A tryptophan lay in the middle of the site on the target, a bacterial acyltransferase, among loops rich in tyrosine and phenylalanine. A 70-residue minibinder met this surface with its first two helices and the loop between them.

Target sequence: MGVWRRTAAYYTWQFLTKHVWFLRVFYETGKTEAYVTFKIWFFQKVLGFNRRVYWPVHYRSTVNLFENIVIGVGSAPGLSPGCYIQGRGRVIIGNYVGIGPNVGIISGGHQLFDFRVPTKGYIKIGNYSWIGMNSVILENVELGDFTIVQAGSVVKKSFKQGYCVIGGNPAVLIKEFPPESHHLFERYKNEYEYIGYMRAHKFAEYRKRYLWF

Starting binder sequence: SEELQRKVDIMLEIVDEIAKDMPDSSRGTFMLVRLFAARATPEEIEEFLRRYRERYGDEEADALEAALRQ

Modelled complex:
């Protein structure tokens, strides 16, 4: 859903999505980076693009092996178009993570000298981190909370400290935010907490039944 | 005060990094400012909005203030 003019149609949609139970997800997720629009929902759930993925994903993005991908509240890797989100290794995305277009999250691969042996990898992205467009996060990378990855970066190593800006190919530390500013990064609480399409409190049961870790 | 301006400088710097790294920066900026509004003092938020308006213009600032009010 693009920029809305404040018209009768806009206020009608706001009213319907706020009060009609099967439309509430459109209203209740709208203030986060994991928003659900009618277009995203229609392409994913009606037309079948990434249908089985439990969070909103753009029809131009690809999510492989979502069963190995755990996301947090208000995060939706691949909601921006052109992303490739790979769950060959385990992927943990924290709360309120923003991910730009054409981002790759590549959690596993193959050993260089024996392609029959897949690399066991994982990726962890801390809460409130921001991954700039055209960036790639490679296997065995852990990013701490509030890590900003500049656009076009290739992240090959971990930056577990968080509260920093990284960038480049390979990504290096650009700057660190001073400790006295860390209180500005405290948890944002949205009135409605969702993990993907489901209320956050339902996620533990879903994860136990359908995810592989 | 100098302390106030230092905190606002950091807030603006974070917004600048998000804005240049995301092609639709408005949504990211709104979420980030909601984080600030939850934890910063009213004085810090008012000064941040004043300097944001100077940096990004009236249209962007009006949109941000409207987003915060909801």
């Amino acid at each position: 859903m693009g920029v809305w003019r404040r018209t009768a149609a806009y206020y009608t949609w706001q009213f319907l999505t706020k009060h009609v139970w099967f439309l509430r997800v459109f209203y209740e997720t709208g203030k986060t980076e994991a928003y659900v629009t009618f277009k995203i929902w229609f392409f994913q759930k009606v037309l079948g693009f990434n249908r089985r993925v439990y969070w909103p994903v753009h029809y131009r993005s690809t999510v492989n092996l979502f069963e190995n991908i755990v996301i947090g509240v208000g995060s939706a890797p691949g909601l921006s178009p052109g992303c490739y989100i790979q769950g060959r290794g385990r992927v943990i995305i924290g709360n309120y993570v923003g991910i730009g277009p054409n981002v790759g999250i590549i959690s596993g691969g193959h050993q260089l000298f024996d392609f029959r042996v897949p690399t066991k990898g994982y990726i962890k992205i801390g809460n409130y981190s921001w991954i700039g467009m055209n960036s790639v996060i490679l296997e065995n990378v852990e990013l701490g909370d509030f890590t900003i990855v500049q656009a076009g970066s290739v992240v090959k190593k971990s930056f577990k400290q968080g509260y920093c800006v990284i960038g480049g190919n390979p990504a290096v530390l650009i700057k660190e935010f001073p400790p006295e500013s860390h209180h500005l990064f405290e948890r944002y609480k949205n009135e409605y907490e969702y993990i993907g399409y489901m209320r956050a409190h339902k996620f533990a049961e879903y994860r136990k039944r359908y995810l592989w870790f | 005060s100098e302390e106030l301006q230092r905190k606002v400088d950091i807030m603006l710097e974070i917004v600048d990094e998000i804005a240049k790294d995301m092609p639709d920066s408005s949504r990211g900026t709104f979420m980030l400012v909601r984080l600030f509004a939850a934890r910063a003092t009213p004085e810090e938020i008012e000064e941040f909005l004043r300097r944001y308006r100077e940096r990004y213009g009236d249209e962007e600032a009006d949109a941000l203030e409207a987003a915060l009010r909801q």

All structures were models, and every effect on binding was predicted from them rather than measured. Each mutant carried replacements in the current lead, the best binder design up to that point.

## Mutant 1: D21A and F36G

Together, D21A and F36G were expected to strengthen the complex. In binder helix 1, Asp21 had touched target Gln150 and hydrogen-bonded to the backbone of target Ala151. Alanine gave up both contacts but kept a main-chain hydrogen bond to target Met133. In helix 2, Gly36 lost the phenylalanine's contact with target Leu184, which binder Ile10 now reached. These contacts did not explain the gain. Both replacements were carried forward.

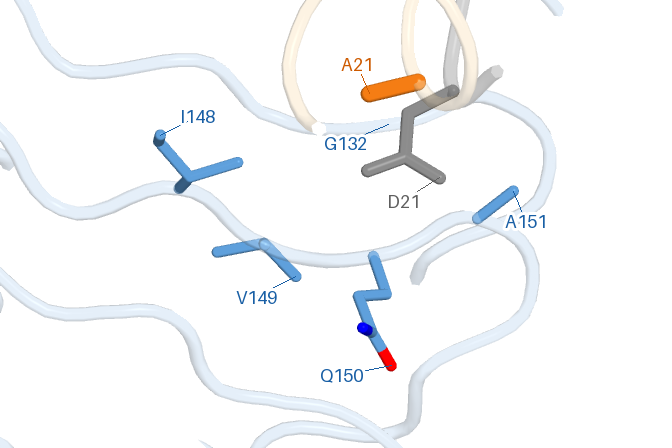
D21A near target Gln150 and Ala151, with the old side chain in gray, the new one in orange and target residues in blue. Here and below, any dashes link polar atoms that lie close in one sampled model; some don't hold up in repeat predictions, and the text doesn't count them.

## Mutant 2: A21Y

As a variant of the current lead, A21Y was predicted to be a far weaker binder. Ala21 had sat backbone to backbone with target Met133, whereas the mutant could not be placed reliably on the target. So close an approach probably left no room for a ring. Alanine stayed.

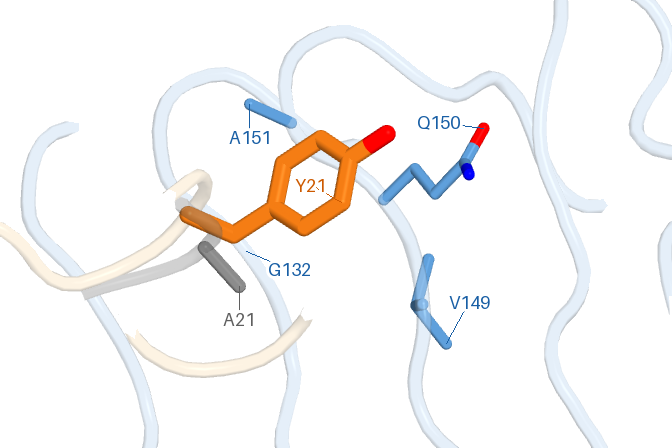
A21Y laid onto the earlier design's pose, beside target Gly132, Gln150 and Ala151.

## Mutant 3: M11F

Computed against the current lead, M11F came out about flat for binding. Met11, in helix 1, had only grazed target Leu184, and phenylalanine found no lasting contact. There seemed little to lose in this background, and methionine was retained.

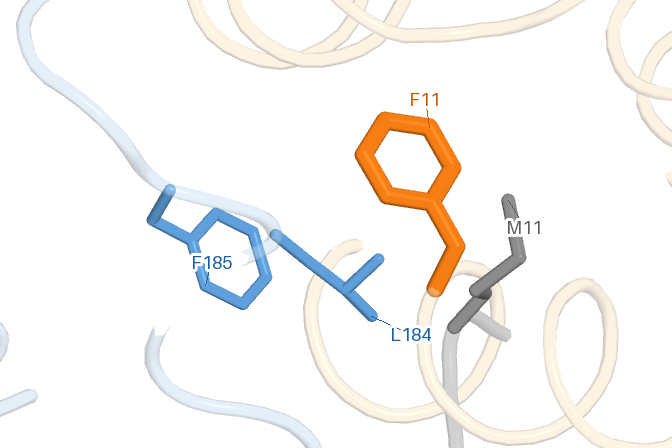
M11F with target Leu184 and Phe185.

## Mutant 4: F30Q

In comparison to the current lead, the binder carrying F30Q showed a gain in predicted affinity. Neither side chain at this helix 2 position touched the target consistently, so the contacts offered no explanation. A polar amide may have suited an exposed spot better than a hydrophobic ring. F30Q joined the current lead.

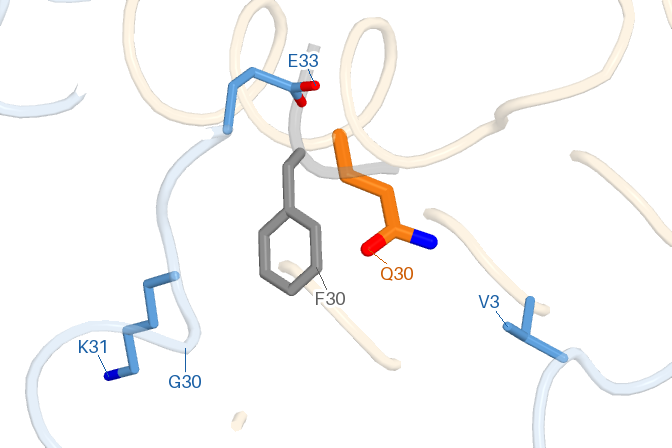
F30Q with target Val3, Gly30, Lys31 and Glu33.

## Mutant 5: A63T

Modelled engagement of the target by the A63T mutant persisted essentially unchanged. Ala63, in helix 4, had brushed target Val3, and threonine made no persistent contact. The position appeared peripheral, and the replacement was not kept.

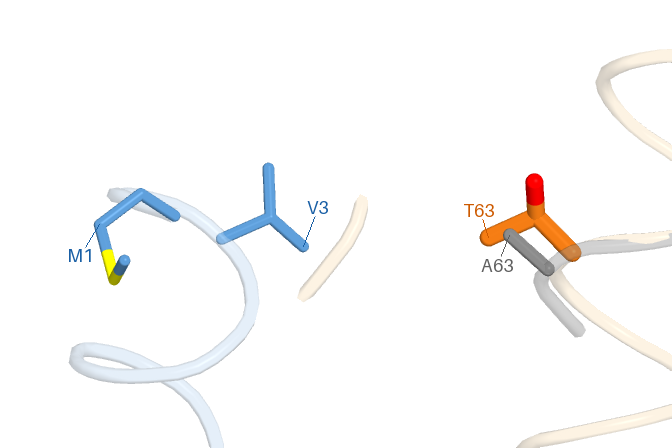
A63T with target Met1 and Val3.

## Mutant 6: R6N and E17D

The helix 1 pair R6N and E17D was expected to weaken the complex. Neutral Asn6 lost the arginine's salt bridge to target Glu180. Asp17 still rested against target Ile148 and Val165, but exchanged a hydrogen bond to target Gln150 for a salt bridge to target Lys175. Either the missing charge or the shorter acid could have been responsible, and both were dropped.

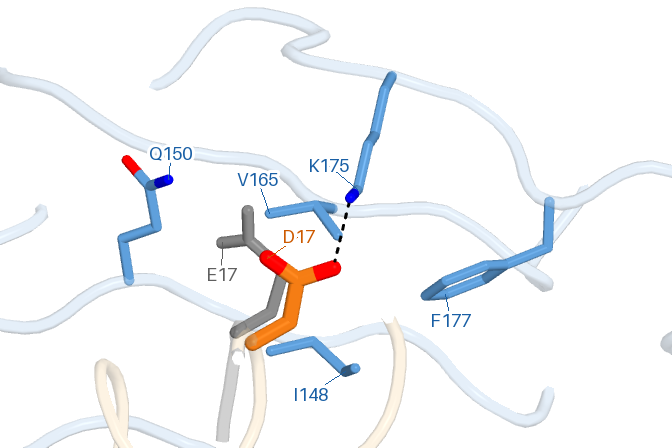
E17D among target Ile148, Gln150, Val165 and Lys175.

## Mutant 7: I18S

I18S made a weaker predicted binder than the current lead. Ile18, in helix 1, had leaned on the target's central tryptophan, Trp130, while serine scarcely reached that ring or target Ile148. Binder Leu32 picked up a contact with the tryptophan, but this and other adjustments apparently could not replace the lost hydrophobic bulk. Isoleucine stayed.

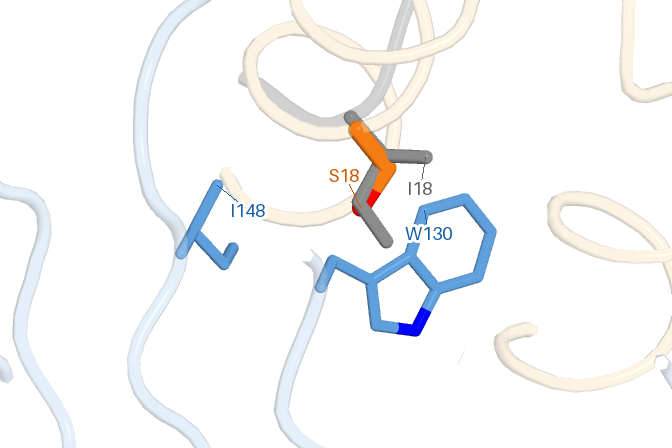
I18S beside target Trp130 and Ile148.

## Mutant 8: I18R and Q30E

For I18R with Q30E, the computed outcome against the current lead was negative for binding. Arg18 kept the contact with target Trp130, reached target Ile148 and added hydrogen bonds to target Tyr128 and Trp130. Glu30, like the glutamine before it, had no regular partner on the target. Burying a charge among hydrophobic residues may have cost more than the new bonds returned, although Q30E could also have contributed. Neither was kept.

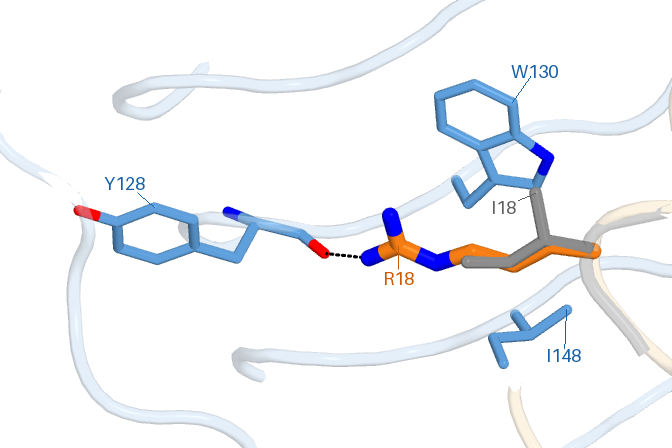
I18R with target Tyr128, Trp130 and Ile148.

## Mutant 9: G36F

Compared with the current lead, the binder carrying G36F showed a large gain in predicted affinity. Where glycine had offered no side chain, the restored ring lay against target Phe185. Binder Met11 and Leu32 also closed on that residue, and binder Lys7 met target Leu184, though binder Glu17 lost its hydrogen bond to target Gln150. The ring seemed to complete a hydrophobic cluster spanning both helices, which suggested that the first mutant had improved despite F36G. This became the current lead.

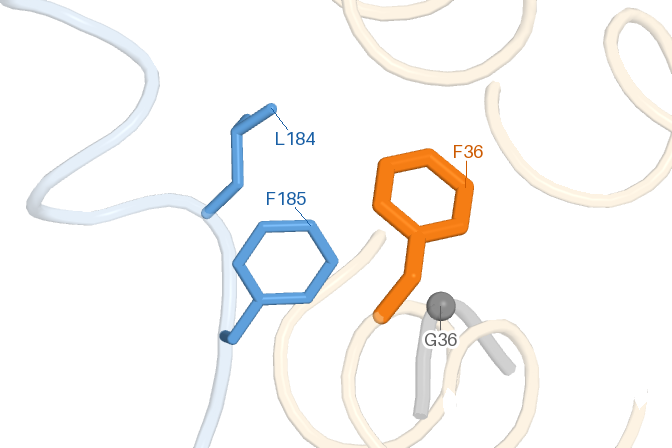
G36F beside target Leu184 and Phe185.

## Mutant 10: E13A and R27Q

With E13A and R27Q, modelled engagement of the target waned sharply. In helix 1, Ala13 lost the glutamate's salt bridge to target Lys175 and its contact with target Phe177. In helix 2, Arg27 had hydrogen-bonded to the backbone of target Gly30 and lain against target Tyr35, whereas glutamine merely skimmed target Gly30 through Glu33. Two polar anchors went at once, so their shares of the loss could not be separated. The current lead stood.

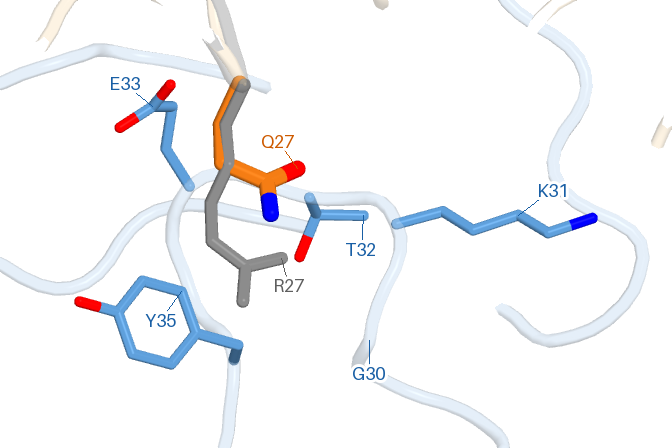
R27Q along target Gly30 through Glu33 and Tyr35.

## Mutant 11: E17K and R27D

The charge reversals E17K and R27D were expected to weaken the complex greatly. In the current lead, Glu17 paired with target Lys175, and Arg27 held target Gly30 and Tyr35. The mutant gave no trustworthy bound arrangement, so its contacts could not be read. Plausibly Lys17 repelled the target lysine and Asp27 could not donate the arginine's hydrogen bond. Both were discarded.

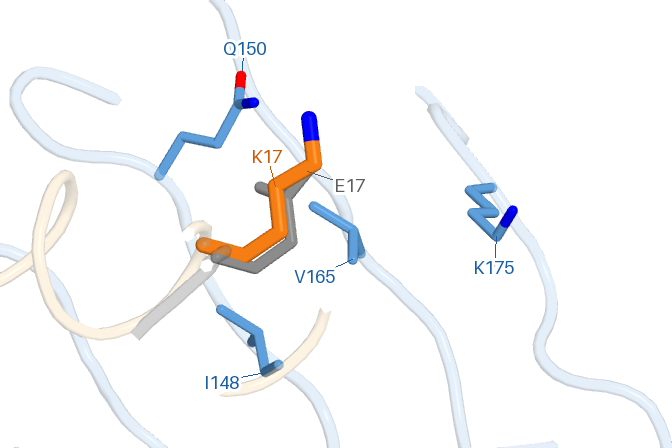
E17K with target Ile148, Gln150, Val165 and Lys175.

## Mutant 12: R27V

As a variant of the current lead, R27V was a far weaker binder in the prediction. Valine touched target Lys31 and Thr32 but lost the hydrogen bond to target Gly30 and the contact with target Tyr35. Binder Ile10, Met11 and Pro23 also shed contacts. This single replacement indicated that Arg27 mattered in its own right, probably for its reach and its hydrogen-bonding tip, and arginine stayed.

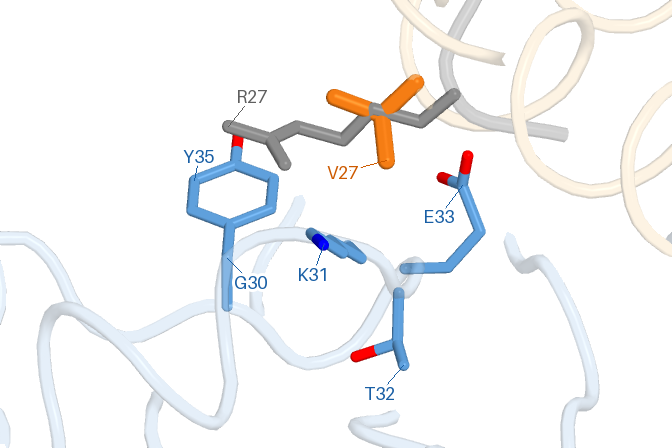
R27V with target Gly30, Lys31, Thr32 and Tyr35.

## Mutant 13: I18L

The computed result for I18L against the current lead was roughly flat. Isoleucine by now touched both Trp130 and Ile148 of the target, and leucine kept only the tryptophan. An aliphatic side chain of the same size against that ring appeared sufficient. With no clear advantage to leucine, Ile18 remained.

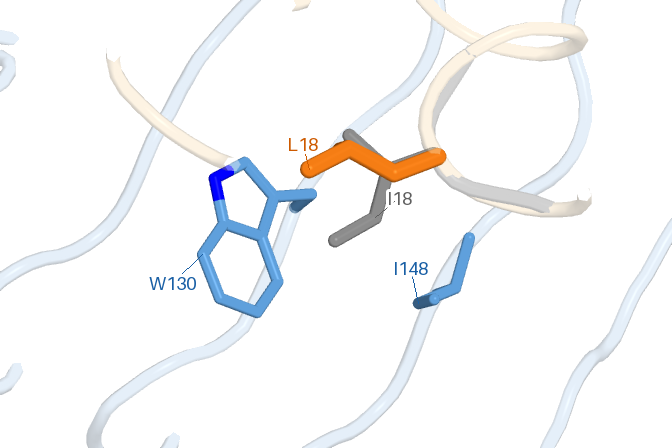
I18L beside target Trp130 and Ile148.

## Mutant 14: P23F

Relative to the current lead, the binder carrying P23F showed a large loss of predicted affinity. From the loop between the helices, phenylalanine met target Pro101 and Met133 just as proline had. The losses lay in helix 1, where Lys7 and Ile10 left target Leu184 and Glu13 left target Phe177. Exchanging a compact, rigid residue for a bulky one may have altered the loop and shifted that helix. Proline was retained.

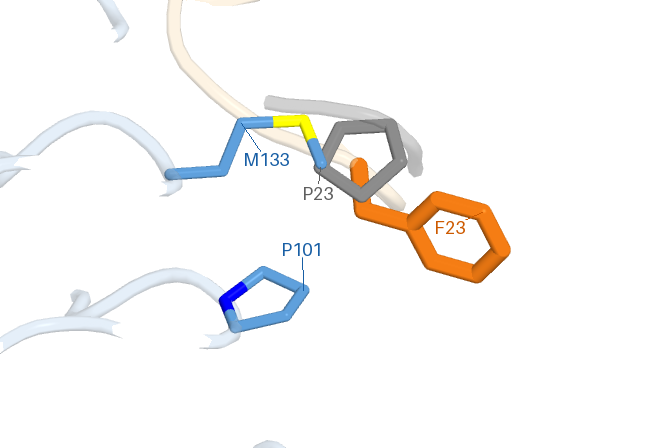
P23F with target Pro101 and Met133.

## Mutant 15: G28L

Predicted engagement of the target by the G28L mutant fell steeply. Gly28, early in helix 2, had hydrogen-bonded through its backbone to target Glu33. Leucine lost that bond and pressed against target Glu33 and Trp130. Farther along the helix, Leu35 lost its main-chain bond to target Glu186, and Phe36 parted from target Phe185. The added bulk probably levered the helix out of position, and the replacement was set aside.

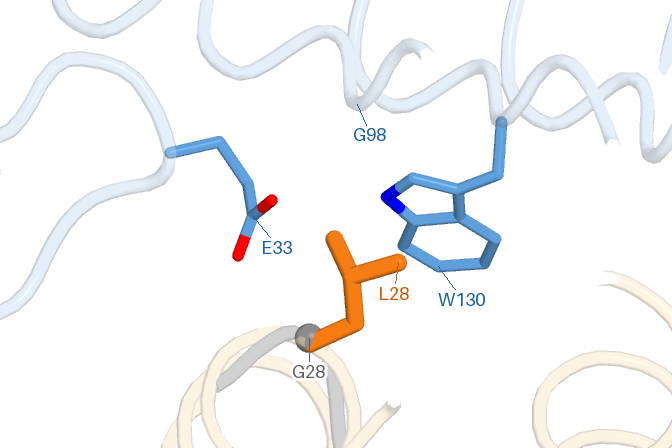
G28L among target Glu33, Gly98 and Trp130.

## Mutant 16: M11R

M11R was expected to weaken the complex. With binder Phe36 present, Met11 had nestled against target Phe185, whereas arginine only brushed target Leu184. Neighbouring binder Ile10 also lost its hold on target Pro178 and Leu184. A charge seemed poorly suited to this hydrophobic patch, where nonpolar phenylalanine had been tolerated in the earlier Gly36 background. Methionine stayed.

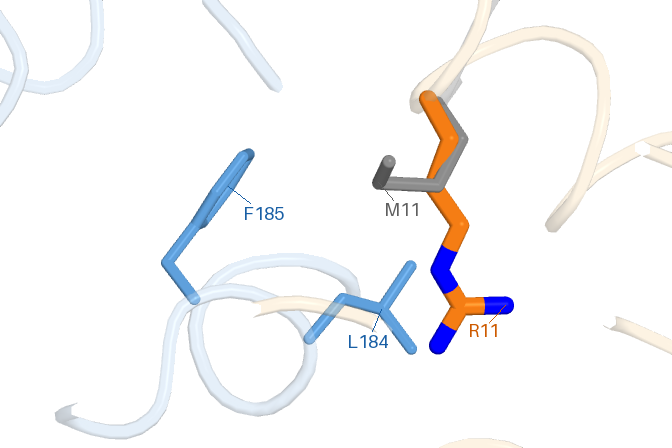
M11R beside target Leu184 and Phe185.

## Mutant 17: L32N and A38L

L32N with A38L, both in helix 2, made a far weaker predicted binder than the current lead. Leu32 had lain against target Phe185, while asparagine made only glancing contact with target Trp130. Ala38 had touched target Glu186, while leucine just grazed target Arg187. Binder Lys7, Ile10 and Met11 also lost contacts with the target's Leu184–Phe185 patch. A polar residue may have loosened the hydrophobic cluster, but the extra bulk at position 38 could not be ruled out. Neither was kept.

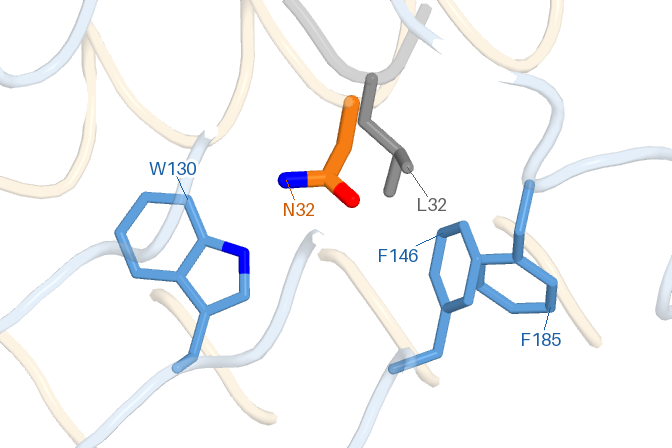
L32N with target Trp130, Phe146 and Phe185.

## The final design

The best design was mutant 9, which differed from the start by D21A and F30Q. It ranked far above the start in predicted binding, and its interface was modelled with confidence.

Final binder sequence: SEELQRKVDIMLEIVDEIAKAMPDSSRGTQMLVRLFAARATPEEIEEFLRRYRERYGDEEADALEAALRQ

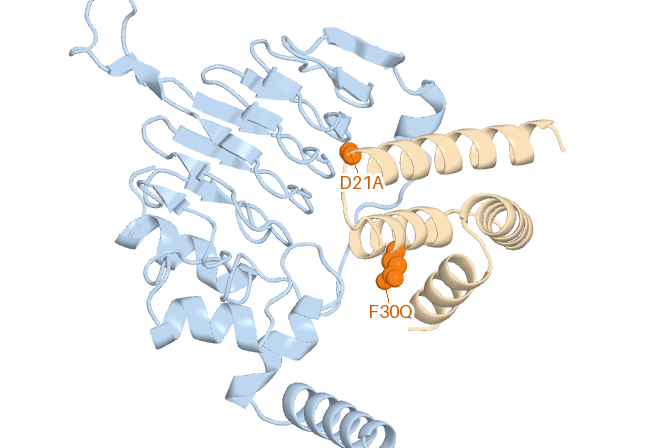
The final complex, with the target in pale blue, the binder in pale orange and the side chains of binder Ala21 and Gln30 as orange spheres.

## What the target wanted

The predictions favored hydrophobic cover for two aromatic residues of the target. Target Phe185 was surrounded by binder Phe36, Met11, Ile14, Leu32 and Leu35, with a ring at position 36 far preferable to glycine. Target Trp130 was met by binder Met31 and an aliphatic residue at position 18, either isoleucine or leucine.

Around these patches, the predictions favored long polar side chains, most clearly binder Arg27 reaching target Gly30 and Tyr35. Binder Glu13 and Glu17 paired with target Lys175, and binder Arg6 with target Glu180, though these were only replaced in double mutants. Close approaches suited the binder's compact Ala21, Pro23 and Gly28, and its position 30, which made no lasting contact, did better with glutamine than with phenylalanine.

The changes to avoid, by these predictions, were bulky side chains at binder positions 21, 23 and 28, shorter substitutes for Arg27, and polar or charged residues in place of the hydrophobic ones facing target Trp130 and Phe185.